The binder covered a surface of a GNAT family N-acetyltransferase from Paenibacillus where two helical segments and several loops presented arginines and a lysine among exposed aromatic and methionine side chains. The starting design was a 71-residue minibinder of three helices. All structures and binding effects described here came from computation, and none was measured.

Target sequence: MALQFTTLAEWDSEAWRAVEPIFDEAFPPSGRKTSRMIRKIVDTDAGWLHIGAEDGEAVAMAVTGKLPELRSLLIDYVAVRSAARSRGIGRRMAEFLAEEARRLGFDGLVIEIEAEETPSNESRERFWTSLGFRRTEYVHRYRWVPETYRALYMELGGKGAAALPHDGEALFRGITGFHGKIWRD

Starting binder sequence: MTLKESLYKEMLKEAEELKKKYPELEEDIKILFSLLEIMKNNAEDDEDSYHIYFLFEQQVERIEKEAEARQ

The binder's third helix supplied most of the initial contacts. Its Tyr50, Tyr53, Phe54 and Glu57 gathered around target Met37, while the first helix rested against target Trp183 and Arg184. Each trial was built on the best design so far, called the reference, and judged against it.

The first trial combined Asp48→Ala and Tyr50→Arg, which in silico lowered affinity sharply. In the reference, Asp48 formed a salt bridge with target Arg143 and a hydrogen bond with target Trp144, while Tyr50 hydrogen-bonded to target Lys33 and lay against target Met37 and His179. The variant could not be placed reliably. Removing an acid and adding a base plausibly suited this positive surface poorly, although the two effects were not separated.

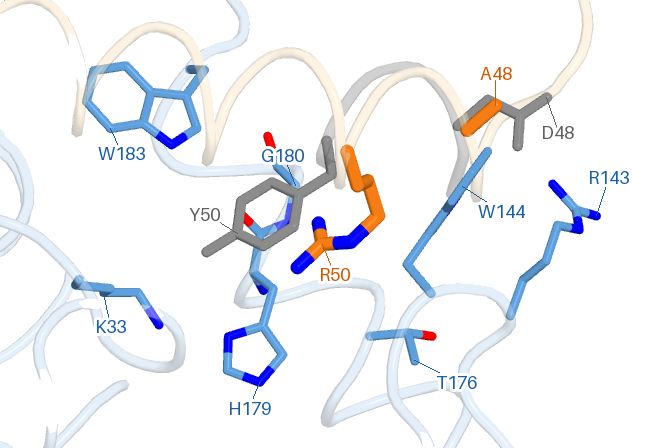
Tyr50→Arg and Asp48→Ala are overlaid on the reference pose, with old side chains gray, new ones orange, and target residues including Lys33, Arg143 and Trp144 blue. Throughout, dashed lines are the polar contacts of just the one model drawn; the text follows the consensus of the predictions, so the two can differ.

Introduced into the third helix, Gln58→Arg was a predicted setback for binding. The glutamine had hydrogen-bonded to the backbone of target Pro29 and Ser30, and no dependable pose emerged with arginine. A longer, charged side chain probably fitted that loop less well.

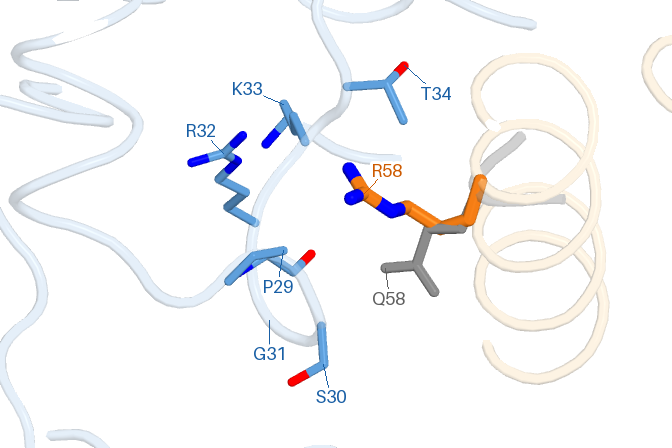
Gln58→Arg is shown beside target residues Pro29 to Thr34.

The computed outcome of Asp48→Asn, Tyr50→Phe and Glu57→Lys was a large loss of binding. These substitutions removed the charge paired with target Arg143, deleted the hydroxyl available to target Lys33 and reversed the charge facing target Arg36. The new contacts were uncertain, and no single substitution could be blamed.

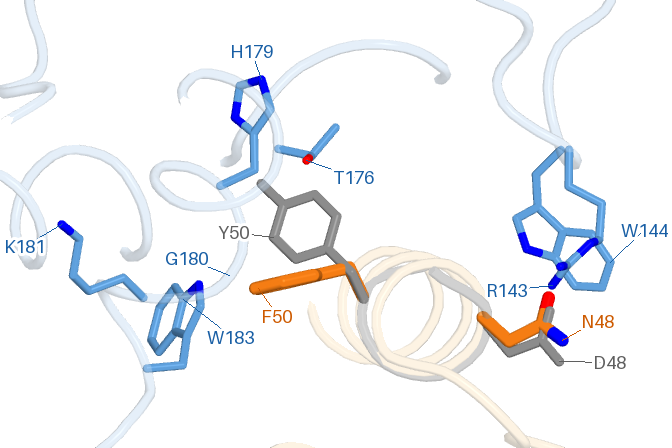
Tyr50→Phe and Asp48→Asn are overlaid on the reference pose near target Arg143, Trp144 and His179.

In silico, Phe54→Met raised affinity, and the variant became the reference. Methionine touched the same target residues as the ring had: Arg32, Lys33 and Met37. Elsewhere, binder Leu3 reached target Trp183, binder Ile38 met target Trp144, and the backbone of binder Asn42 hydrogen-bonded to target Arg143, which lost its salt bridge to binder Asp45. The flexible side chain may have let the whole binder settle more closely.

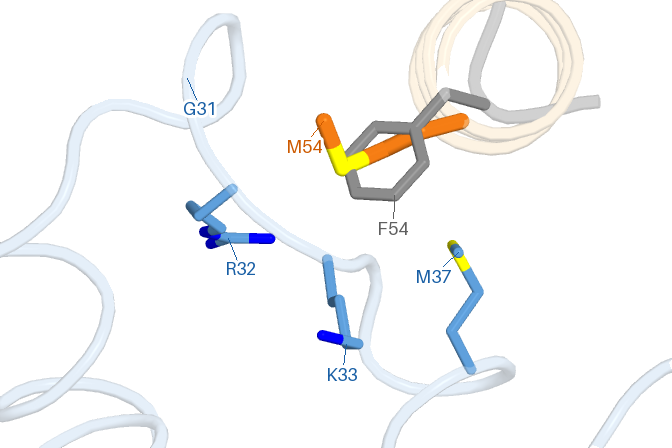
Phe54→Met is shown with target Arg32, Lys33 and Met37.

Introduced together along the third helix, Asp46→Ile, Met54→Ala and Glu64→Val were a major setback for modelled binding. The two acids had formed salt bridges with target Arg184 and Arg36, respectively, and alanine lacked the reach of Met54. No trustworthy arrangement was found, so any of the three could have contributed.

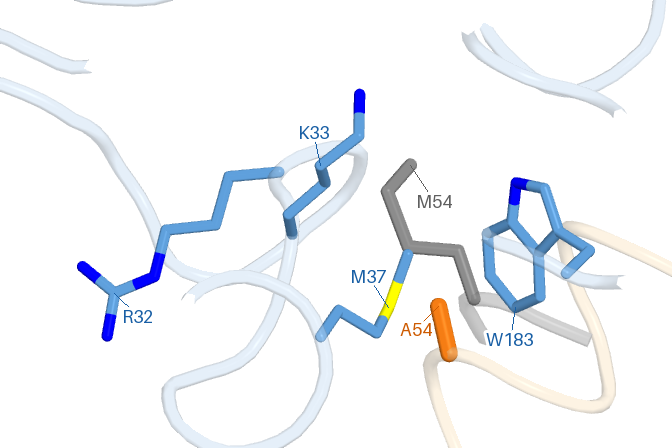
Met54→Ala is shown with target Arg32, Lys33, Met37 and Trp183.

The outcome of Glu57→Met was a predicted gain in binding, and the substitution was carried forward. Glutamate had formed a salt bridge with target Arg36 and touched target Met37, whereas methionine lay against both. Nonpolar contact was apparently worth more here than the charge, perhaps because binder Glu14 and Glu64 also paired with that arginine.

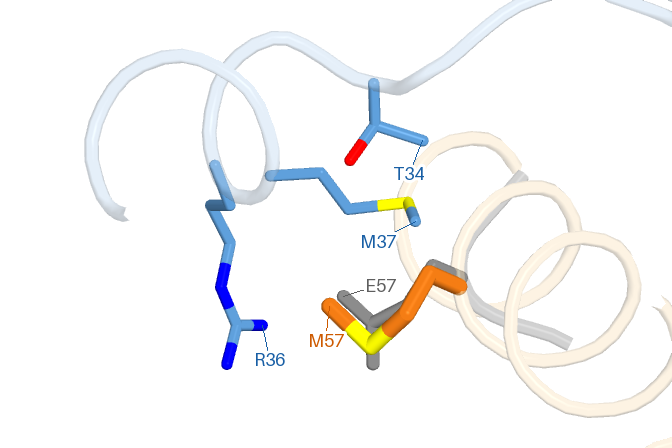
Glu57→Met is shown with target Thr34, Arg36 and Met37.

In silico, Met1→Lys at the binder's amino terminus lowered affinity, leaving the reference unchanged. Both side chains only grazed target Arg184, so the contacts did not explain the result.

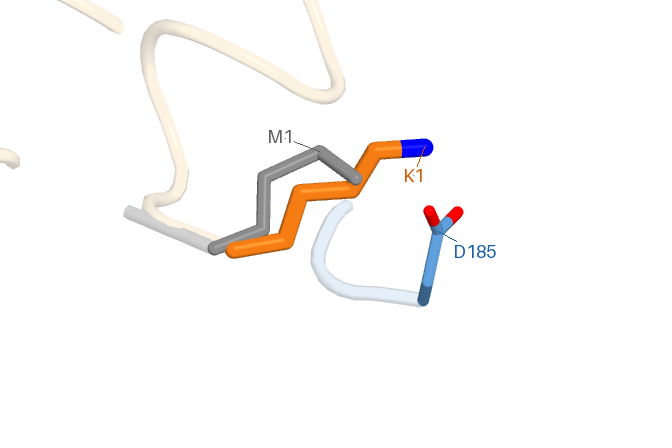
Met1→Lys is shown near target Asp185.

Introduced as a pair, Glu44→Asp and His51→Leu were a severe setback for predicted binding. In the reference, Glu44, in the loop before the third helix, formed a salt bridge with target Arg143, and His51 rested on target Tyr142 and Val145. The variant's position was unresolved. The shorter acid, the missing ring or both may have loosened the hold on this target loop.

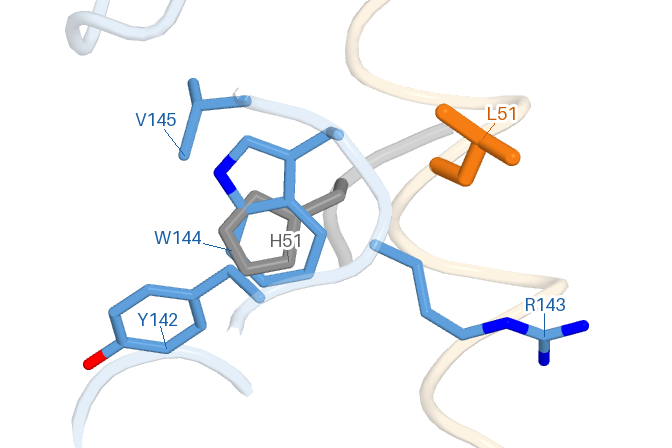
His51→Leu is shown beside target residues Tyr142 to Val145.

The modelled outcome of Glu14→Arg, in the first helix, was a large loss of binding. Glu14 had paired with target Arg36, and the variant had no convincing bound position. The likely cause was the replacement of an attraction with repulsion between two arginines.

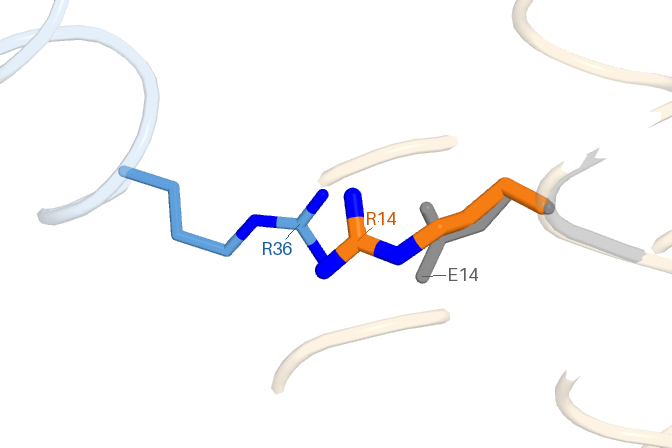
Glu14→Arg is overlaid on the reference pose beside target Arg36.

In silico, Glu47→Leu, near the start of the third helix, lowered affinity greatly. Leucine kept the contacts with target Tyr142 and Thr176 and added target His179, but lost the hydrogen bond to target His140. The extra packing seemingly could not replace that bond or the negative charge.

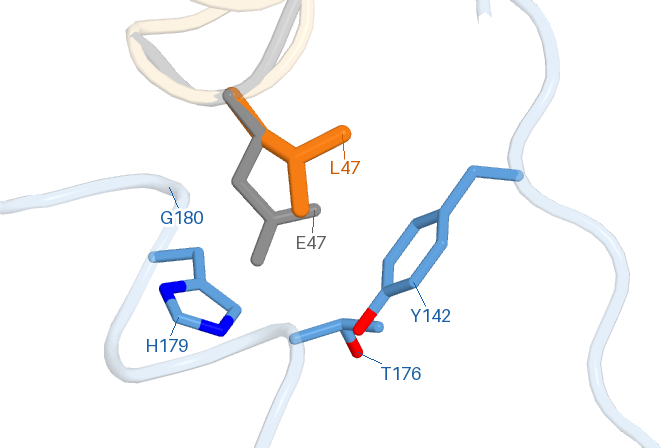
Glu47→Leu is shown with the old binder laid onto the new pose, near target Tyr142, Thr176 and His179.

Introduced into the reference, Met57→Ala was a setback for computed binding. Alanine still touched target Met37 but no longer reached target Arg36. This suggested that methionine's benefit depended on its length, beyond the removal of the original acid.

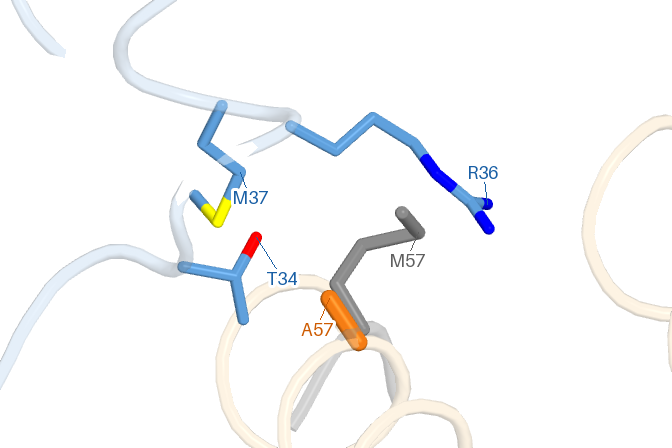
Met57→Ala is shown with target Thr34, Arg36 and Met37.

The outcome of Leu7→Asn, in the first helix, was a predicted loss of binding. Leucine had sat against target Trp183, which asparagine scarcely reached. Binder Leu3 also lost that tryptophan, and binder His51 shifted from target Val145 to Trp144. A small polar amide was probably a poor cover for the indole of target Trp183.

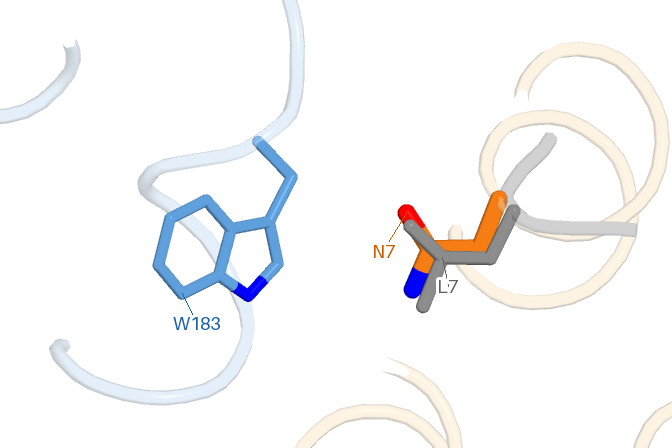
Leu7→Asn is shown beside target Trp183.

In silico, Tyr53→His, Gln58→Leu and Glu64→Gly together lowered affinity steeply. Tyr53 had bridged target Met37 and Trp183, Gln58 had hydrogen-bonded to the backbone of target Pro29 and Arg32, and Glu64 had paired with target Arg36. Leucine has no hydrogen-bonding side chain and glycine tends to weaken helices, but the pose was unreliable and the contributions remained unseparated.

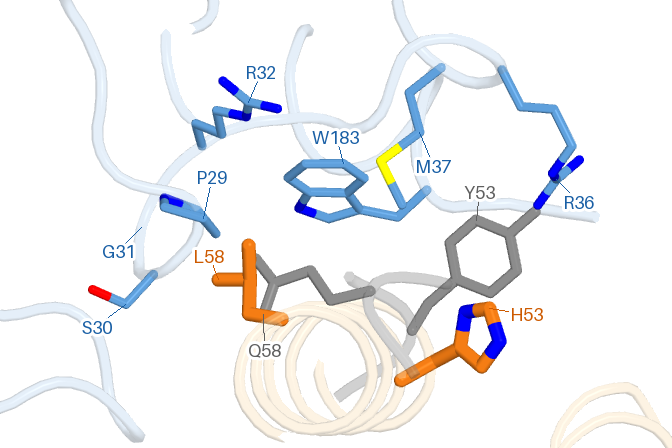
Gln58→Leu and Tyr53→His are shown with target Pro29, Ser30, Met37 and Trp183.

Introduced together, Met1→Lys, Asn42→Glu and Tyr53→Phe improved predicted binding, and all three entered the reference. Lys1 formed a salt bridge with target Asp185, where methionine had only brushed target Arg184. Glu42, in the second helix, stayed against target Trp144 and hydrogen-bonded through its backbone to target Arg143. Phe53 kept the contacts with target Met37 and Trp183, while binder Tyr50 lost its packing against target Lys33. Because Met1→Lys alone had been unfavorable, the gain presumably needed one or both of its companions.

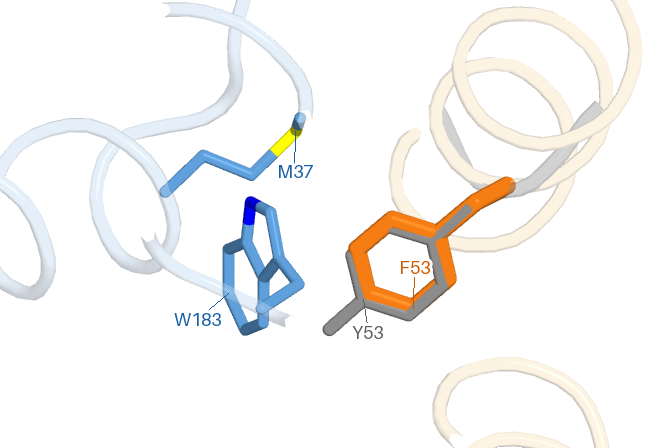
Tyr53→Phe is shown with target Met37 and Trp183.

The computed outcome of Gln58→Asp was a large loss of binding. Glutamine had hydrogen-bonded to the backbone of target Pro29, Ser30 and Arg32, whereas aspartate bonded to that of target Gly31. Binder Met57 moved from target Arg36 to Thr34, binder Tyr50 lost target Met37, and binder Ser6 lost its bond to the backbone of target Asp185. As with arginine and leucine, the replacement probably lacked glutamine's combination of reach and an amide that both donates and accepts hydrogen bonds.

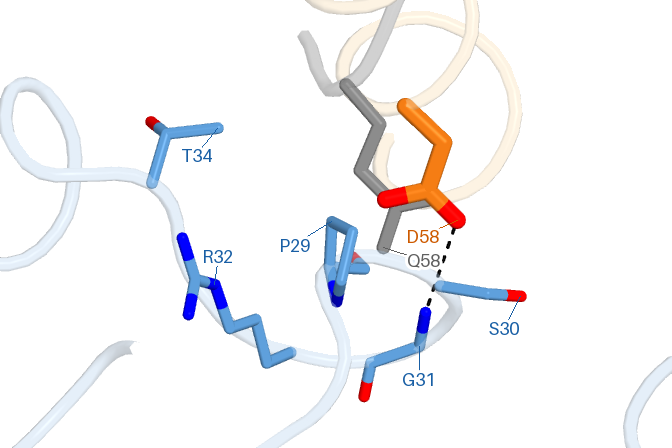
Gln58→Asp is shown with target Pro29, Ser30, Gly31 and Arg32.

In silico, Tyr50→Phe with Leu55→Lys raised affinity, and both were kept. Phe50 gave up the hydrogen bond to target Lys33 but packed against that residue and target Met37 and His179. Leu55 had made no lasting contact, whereas Lys55 lay against target Trp144, a common pairing of lysine with an aromatic ring. Neither substitution was isolated, but Phe50, earlier part of a losing combination, was at least tolerated here.

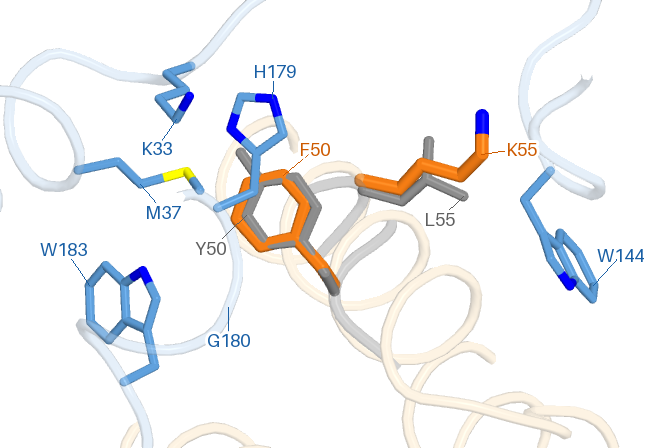
Tyr50→Phe and Leu55→Lys are shown with target Lys33, Met37, Trp144 and His179.

The best design carried Met1→Lys, Asn42→Glu, Tyr50→Phe, Tyr53→Phe, Phe54→Met, Leu55→Lys and Glu57→Met. It was predicted to bind far better than the start, and its interface was modelled with confidence.

Final binder sequence: KTLKESLYKEMLKEAEELKKKYPELEEDIKILFSLLEIMKNEAEDDEDSFHIFMKFMQQVERIEKEAEARQ

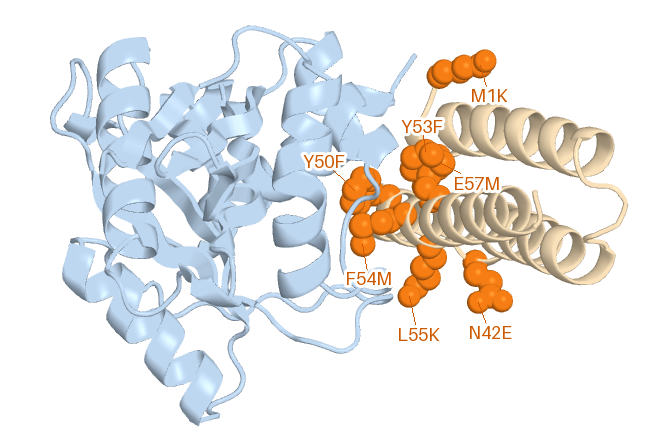
The final complex is shown with the target pale blue, the binder pale orange and the substituted side chains as orange spheres.

Overall, the predictions favored a nonpolar center around target Met37 and Trp183, built from binder Leu7, aromatic rings at positions 50 and 53, and methionines at 54 and 57. Around it they favored specific polar partners: binder Gln58 for the backbone of the target's Pro29 loop, Glu14 for target Arg36 and Glu47 for target His140. The binder's acids at 44, 46, 48 and 64 also appeared worth keeping opposite target arginines, although they were changed only in combinations, and the support for Lys1, Glu42 and Lys55 was similarly indirect. The predictions disfavored shrinking the central side chains or making them polar, replacing Gln58, trading the polar contact of Glu47 for packing, and placing positive charge opposite target Arg36.